A nanobody against a cytidine deaminase

The starting design is a 120-residue nanobody modelled against a helix and a nearby loop of cytidine deaminase from Chloroflexota. All structures and binding effects described here are computed, and none is measured.

Target sequence: MEITQEEKAELIQRALEARKYVYAPYSNYAVGAALLTESGDIFHGVNVENASYPLSMCAERNAVFKSISRGHKKFKAIVVATENGGSPCGACRQVLSEFGLHTLVITVNGEGQPTLETTVGDLLPDAFRPQDLPTV

Starting nanobody: QVKLQQSGGGLVQPGGSLRLSCAASESISGVNVMGWYRQAPGNQRELVATITQRGSTYYADSVKGRFTISRDNAKNTVYLQMNNLEPGDTAVYYCNLLNIDDDGNVRLYWGQGTQVTVSS

Co-folded model of the target and the binder:
């Protein structure tokens, strides 16, 4: 699924801005995400760290959960902004894959320059999907 | 090379209005999103509003219903109409432009800032 260059620019701007609102006192590593739904809505996410490190929540998952909480389950793209343009973690890939493998994933660095442009399916080959569950 | 020239601003009483303008010195190839940020003393710079070339807008919750962003693509200019101003709106306001050029490169441009003061 493709997005327009205008949508891409808007998502990049929103992901970069989101980074300012992170709660990352332990790593000081700011991650912002901007998730575009098929309806055209954009939902932000930021990483929220916890003193119990396994309870920390990534920006991508926070954006997904916010979108779902507002009734939006179909996604076009997500932009993830970090200082160096790092890739989403495996947990974030699995959470994104629940809602479709076609979702575009664009990572950008702190200046907004794209570092990776791909799909959830390419990031999580042979993904565990809902149809892998028994009786469904 | 591209410069964002801001104008407007100043001193106004609570409940008053101001209009900020920001013009890019030249047309920029590719696509862009223009917007306004503000920074009050002792605070981080915060996003106020953005607008795409097609007119899609975003507003921070703190200004919804009071501020209106608009743009004139032919003049490469973005505007911020600020109504019903409150003392909490006192800040330096910065224009911003994010561009993706035809080669896919991203560039960020910032205006010089203009002071807005809301005081009795």
């Amino acid at each position: 699924m493709e997005i327009t260059q205008e949508e891409k620019a808007e998502l990049i701007q929103r992901a970069l801005e989101a980074r300012k609102y992170v709660y990352a006192p332990y790593s000081n590593y700011a991650v912002g995400a901007a998730l575009l739904t098929e309806s055209g809505d954009i939902f932000h996410g930021v990483n929220v760290e916890n003193a119990s490190y396994p309870l920390s929540m990534c920006a991508e998952r926070n954006a997904v959960f916010k979108s779902i909480s507002r009734g939006h389950k179909k996604f076009k793209a997500i932009v993830v902004a970090t200082e160096n343009g790092g890739s989403p973690c495996g947990a974030c890939r699995q959470v994104l894959s629940e809602f479709g493998l076609h979702t575009l994933v664009i990572t950008v660095n702190g200046e907004g320059q794209p570092t990776l442009e791909t799909t959830v399916g390419d990031l999580l080959p042979d993904a565990f999907r809902p149809q892998d569950l028994p009786t469904v | 090379q591209v410069k964002l020239q801001q104008s407007g601003g100043g001193l106004v009483q609570p409940g008053g209005s101001l209009r900020l303008s920001c013009a890019a010195s030249e047309s920029i190839s590719g696509v862009n999103v223009m917007g306004w940020y503000r920074q009050a003393p002792g605070n981080q710079r915060e996003l106020v509003a953005t607008i795409t070339q097609r007119g899609s807008t975003y507003y921070a919750d703190s200004v919804k219903g009071r501020f209106t962003i608009s743009r004139d693509n032919a003049k490469n200019t973005v505007y911020l109409q600020m109504n019903n101003l409150e003392p909490g709106d006192t800040a330096v306001y910065y224009c911003n432009l994010l561009n993706i050029d035809d080669d896919g490169n991203v560039r960020l441009y910032w205006g010089q800032g203009t002071q807005v003061t809301v005081s009795s």

Residues are numbered sequentially along each chain, without an antibody numbering scheme. The binder's CDR1 and CDR2 lie over Gln5, Glu6, Ala9, Glu10 and Arg14 of the target helix, and its framework meets Gln13 and Glu17. CDR3 covers the target's Lys8, Ala9, Ile12 and Gln13 and reaches the loop at Gly112 and Gln113. Each round makes substitutions in the best design so far, called the template.

The first round is Ile100Leu in CDR3, where isoleucine rests against the target's Lys8 and Ala9. Is the binder predicted to attach better than before? Yes, far better, and this becomes the template. Leucine keeps those contacts and adds the target's Gln5, while binder Thr52 gains a hydrogen bond to Glu6. Leucine branches farther from the backbone, which probably suits this stretch of helix.

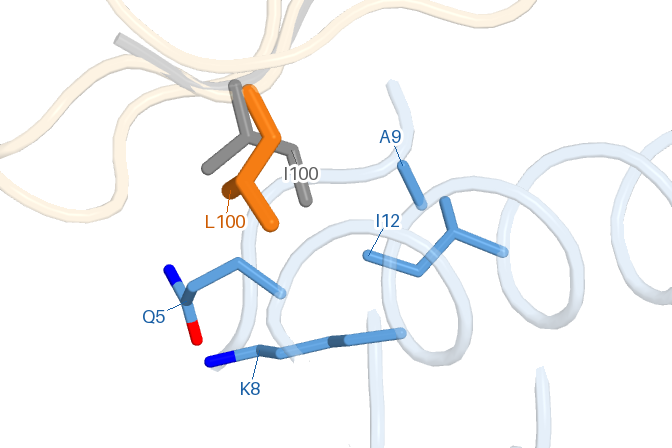
Ile100Leu, with the old side chain in gray, the new one in orange and target Gln5, Lys8, Ala9 and Ile12 in blue. These views use one predicted model apiece and draw its polar contacts as dashes; some don't hold up in repeat predictions, and the text doesn't count them.

Round two combines Val31Glu in CDR1 with Thr50Asp and Thr52Asn in CDR2. Val31 touches the target's Gln5, Thr50 grazes Gln13 and Arg14, and Thr52 hydrogen-bonds to Glu6 and lies against Glu10. Which is expected to bind more tightly, variant or template? The template, by far. The variant has no reliable pose. New negative charges near the target's Glu6 and Glu10 may be repelled, though no single substitution can be blamed.

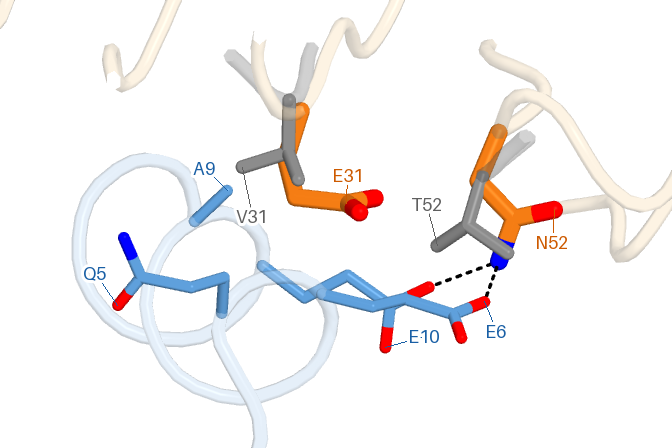
Val31Glu and Thr52Asn beside target Gln5, Glu6, Ala9 and Glu10.

Next come Val31Ile, Leu100Ile and Arg107Pro. Val31 meets the target's Gln5, Leu100 covers Gln5, Lys8 and Ala9, and Arg107 in CDR3 has no lasting contact. Does the modelled complex tighten or loosen? It loosens greatly, and its arrangement becomes uncertain. Undoing the first round's gain could be enough to explain this, although proline may also distort CDR3.

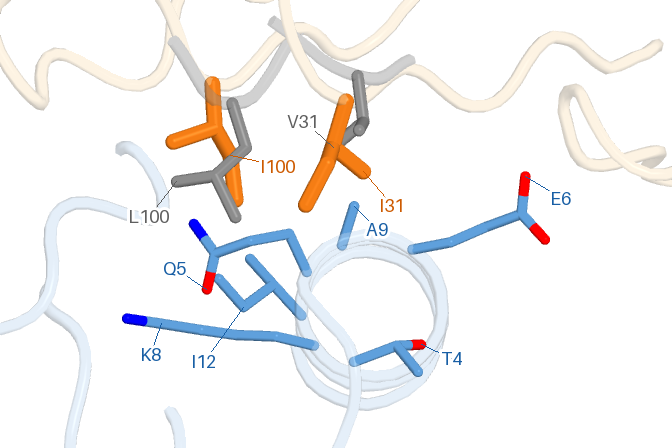
Leu100Ile and Val31Ile laid onto the template's pose, near target Gln5, Glu6, Lys8 and Ala9.

Gly104Asn changes a CDR3 residue that only brushes the target's Gln113 and Pro114. For predicted binding, is it an upgrade or a downgrade? An upgrade, and it is carried forward. Asn104 hydrogen-bonds to the target's Lys8 and Glu117, sits against Pro114 and forms a backbone hydrogen bond with Gln113. An amide can both donate and accept hydrogen bonds, which likely lets it link these oppositely charged side chains.

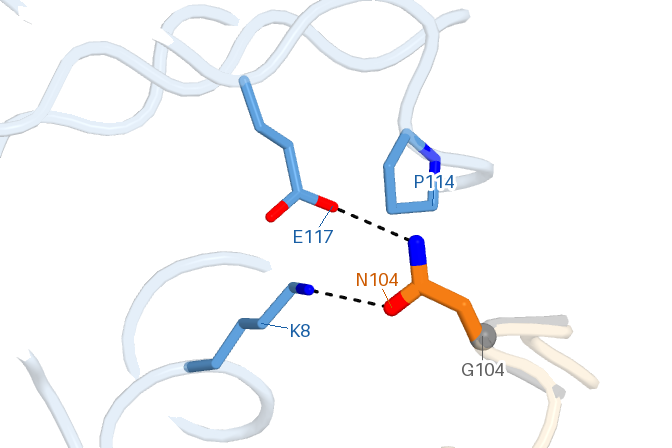
Gly104Asn with target Lys8, Pro114 and Glu117.

Round five introduces Asp101Leu in CDR3, where aspartate hardly reaches the target's Gln5. What happens to computed binding? It falls sharply, and no dependable pose emerges. Target contacts do not explain this; perhaps the aspartate helps shape its own loop.

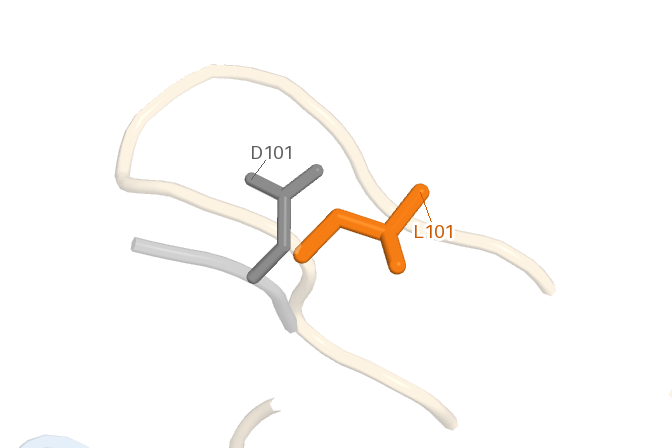
Asp101Leu, with no target residue close enough to be drawn.

Now take Gln53Asp and Ser56Asn in CDR2, with Leu100Phe. Gln53 has a backbone hydrogen bond with the target's Glu6, Ser56 skims Glu10, and Leu100 lies on Gln5, Lys8 and Ala9. Keep or toss, going by the prediction? Toss: modelled binding is much worse, with no settled placement. The ring may crowd the helix, or the aspartate may repel Glu6, but this round cannot separate the causes.

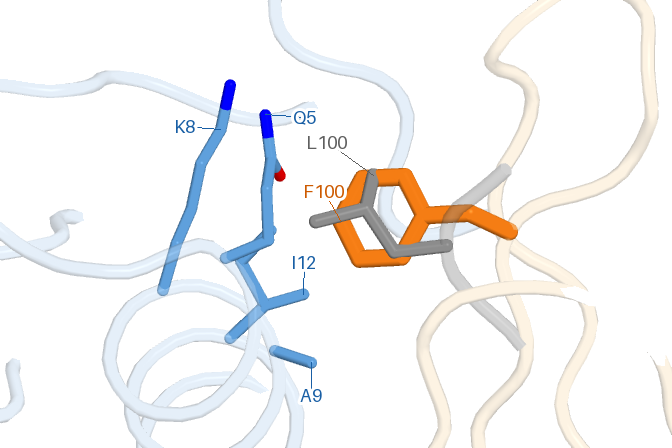
Leu100Phe beside target Gln5, Lys8, Ala9 and Ile12.

Asn105Thr replaces a CDR3 residue at the fringe of the target's Gln113. Should the binder attach better in the model? No, about as before, so the template stays. Threonine makes the same glancing contact, suggesting that neither side chain contributes much.

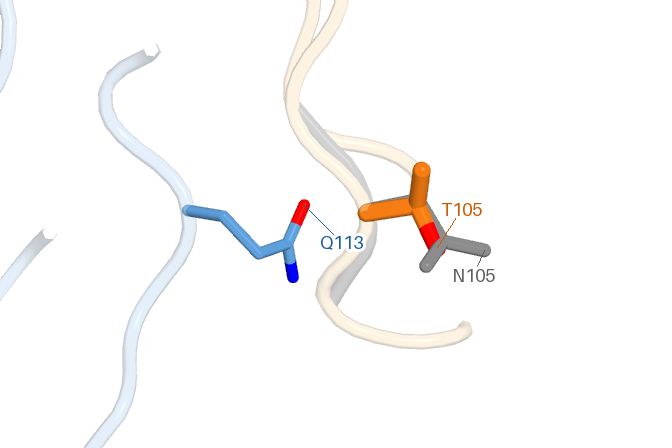
Asn105Thr next to target Gln113.

In round eight, Val31Tyr alters a residue that in the present template leans on the target's Gln5 and Glu6. Which version is predicted to hold more tightly? The template, by a wide margin. Tyrosine touches the same residues, and binder Arg54 even gains a salt bridge with Glu6, so the contacts leave the loss unexplained. The ring may be too bulky to sit comfortably.

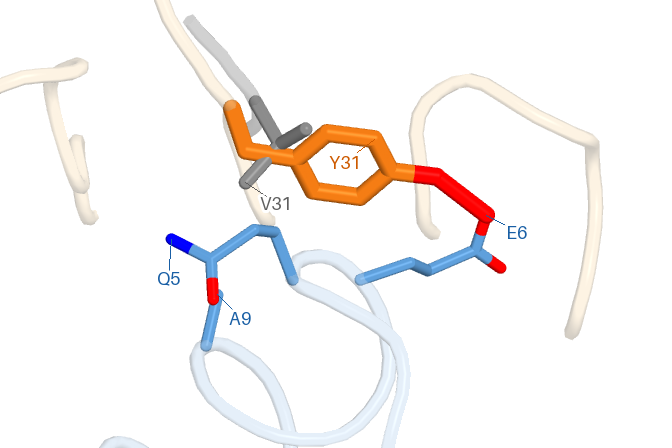
Val31Tyr with target Gln5, Glu6 and Ala9.

Leu98Ala shortens a CDR3 side chain that lies against the target's Ala9 and Gln13. Does this tighten or loosen the computed complex? It loosens it severely, leaving no trustworthy pose. A methyl group probably cannot cover the helix surface that leucine buries.

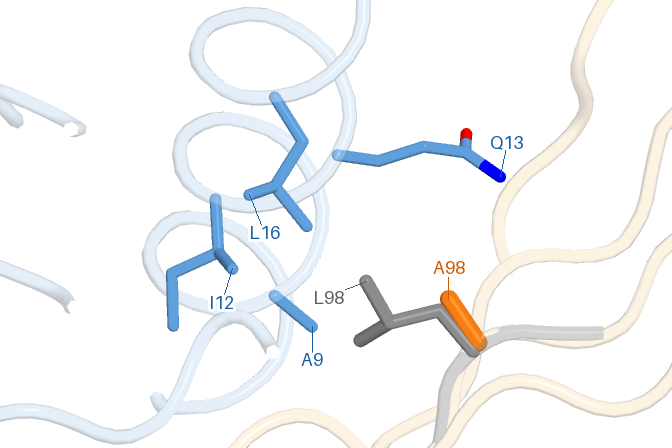
Leu98Ala laid onto the template's pose, with target Ala9, Ile12, Gln13 and Leu16.

Val33Lys falls in CDR1, where valine contacts the target's Ala9 and Glu10. Is it an upgrade or a downgrade in predicted binding? A steep downgrade, and the binder cannot be placed with confidence. Although lysine might pair with Glu10, a long, charged side chain probably fits poorly in the sheltered space over Ala9.

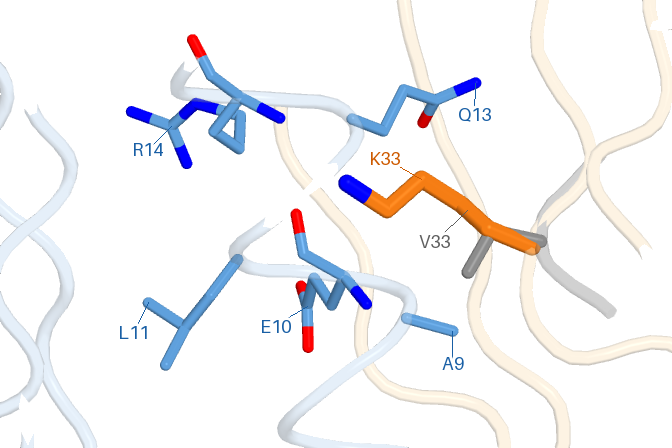
Val33Lys laid onto the template's pose, near target Ala9, Glu10, Gln13 and Arg14.

Round eleven tries Leu98Thr, again changing the leucine on the target's Ala9 and Gln13. What becomes of modelled binding? It decreases greatly. Threonine still touches both, but other contacts shift. Binder Val33 trades Ala9 for Glu6, and Gln44 meets Tyr21. The framework's Arg45 and Leu47 lose backbone hydrogen bonds with the target's Lys20 and Glu17, and Arg45 ends up near the like charge of Lys20. A smaller, more polar residue at 98 seems to unsettle the binder along the helix.

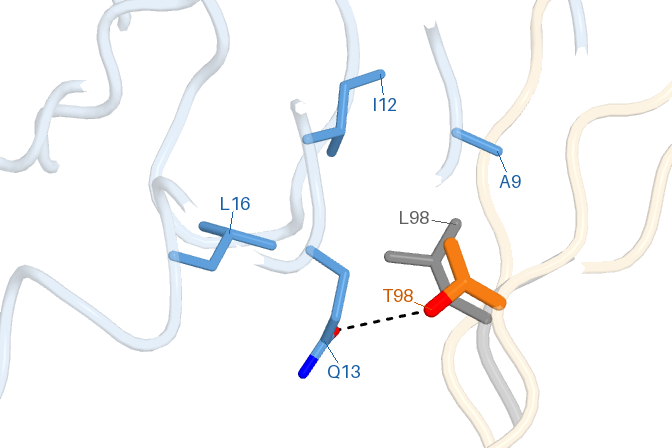
Leu98Thr with target Ala9, Ile12, Gln13 and Leu16.

Consider Arg54Leu and Ser56Gly in CDR2, with Val106Arg in CDR3. Arg54 lies against the target's Glu6 with a backbone hydrogen bond, and Ser56 grazes Glu10. Val106 rests on Gly112 and Gln113, with a backbone hydrogen bond to the latter. Keep or toss? Toss, since predicted binding is far weaker and no clear pose remains. Losing a positive charge near Glu6 or forcing arginine against the target loop could each contribute.

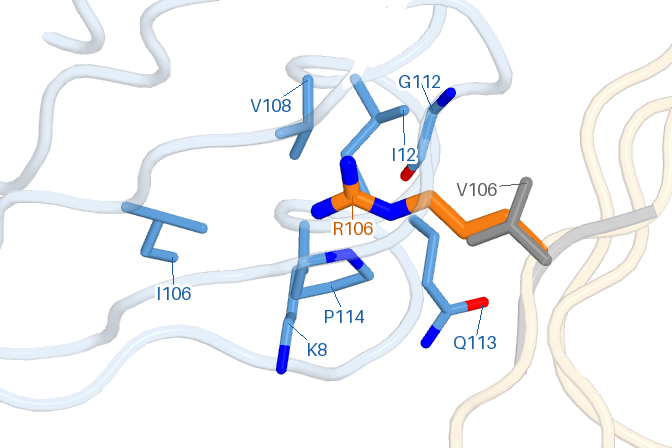
Val106Arg laid onto the template's pose, near target Lys8, Ile12, Gly112, Gln113 and Pro114.

Round thirteen joins Leu98Phe, Asn105Thr and Leu108Gln, all in CDR3. Leu98 contacts the target's Ala9 and Gln13, Asn105 brushes Gln113, and Leu108 just reaches Leu16 and Glu111. Is attachment expected to improve? Yes, and all three enter the template. Phe98 keeps leucine's contacts and extends to the target's Ile12 and Leu16, while Thr105 stays marginal and Gln108 makes no steady contact. Binder Val33 loses its packing on Ala9 and Glu10, and Asn104 its backbone bond with Gln113. Wider hydrophobic coverage is a plausible reason for the gain, and Asn105Thr alone was neutral, but the effects of Phe98 and Gln108 are not separated.

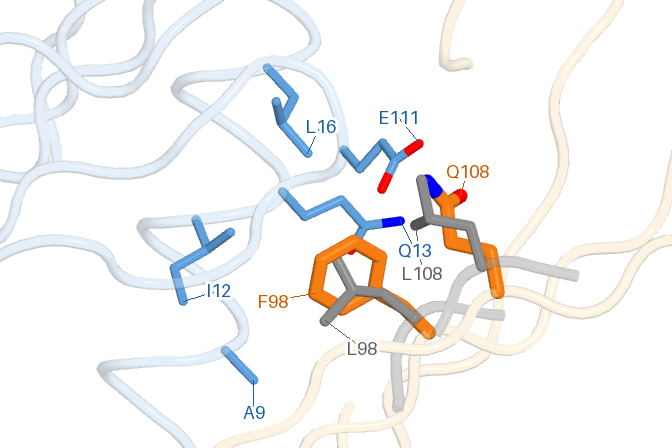
Leu98Phe and Leu108Gln with target Ala9, Ile12, Gln13, Leu16 and Glu111.

Val33Ile enlarges a residue that now only skims the target's Ala9, Glu10 and Gln13. Which is predicted to bind more tightly, variant or template? Neither; they look equivalent, and valine stays. Isoleucine packs against Ala9 and Glu10, but binder Asn96 loses its hydrogen bond to Gln13, so the changes may cancel.

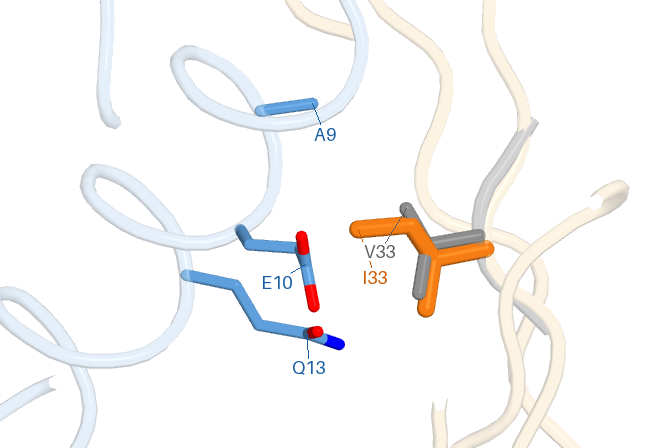
Val33Ile beside target Ala9, Glu10 and Gln13.

Ser56Arg changes the CDR2 serine at the edge of the target's Glu10. Does the modelled complex tighten or loosen? Neither, and the template is retained. Arginine lies against Glu10, forms a salt bridge with it and hydrogen-bonds to the backbone of the target's Gly40. Such bonds may only repay the cost of displacing water and immobilizing a flexible side chain.

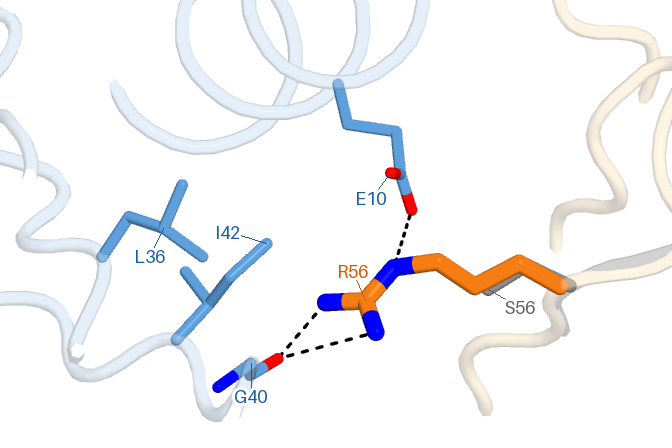
Ser56Arg with target Glu10, Leu36, Gly40 and Ile42.

The best design overall comes from round thirteen and carries Leu98Phe, Ile100Leu, Gly104Asn, Asn105Thr and Leu108Gln. It has a confidently modelled interface and is predicted to bind far better than the start.

Final nanobody: QVKLQQSGGGLVQPGGSLRLSCAASESISGVNVMGWYRQAPGNQRELVATITQRGSTYYADSVKGRFTISRDNAKNTVYLQMNNLEPGDTAVYYCNLFNLDDDNTVRQYWGQGTQVTVSS

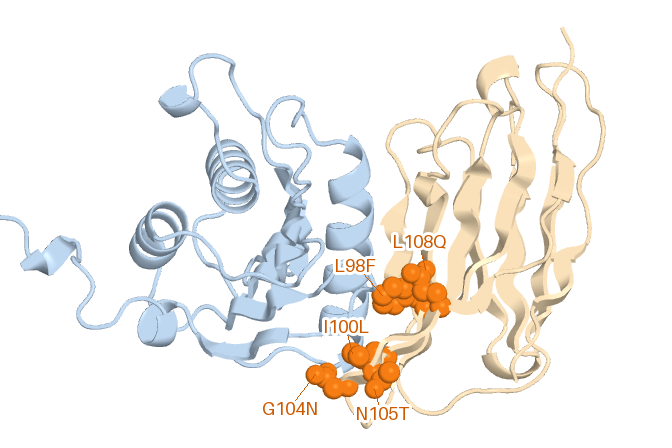
The whole final complex, with the target in pale blue, the binder in pale orange and side chains that differ from the start as orange spheres.

The predictions favor a binder that covers the target helix with well-fitted hydrophobic side chains: a large one at 98 over Ala9, Ile12, Gln13 and Leu16, leucine at 100 over Lys8 and Ala9, and compact ones at 31 and 33. They favor an amide at 104 between the target's Lys8 and Glu117. The best model also keeps binder Val106 on the target loop, Thr52 and Arg54 on Glu6, Tyr58 on Arg14, Tyr37 and Asn96 on Gln13, and framework residues 44 to 47 along Glu17, Lys20 and Tyr21.

The predictions argue against shrinking binder residue 98, or placing isoleucine at 100, tyrosine at 31, lysine at 33 or leucine at 101. Added acids near the target's Glu6 and Glu10 are also suspect, though they were tried only in combinations. An extra salt bridge from binder position 56 brings no predicted gain.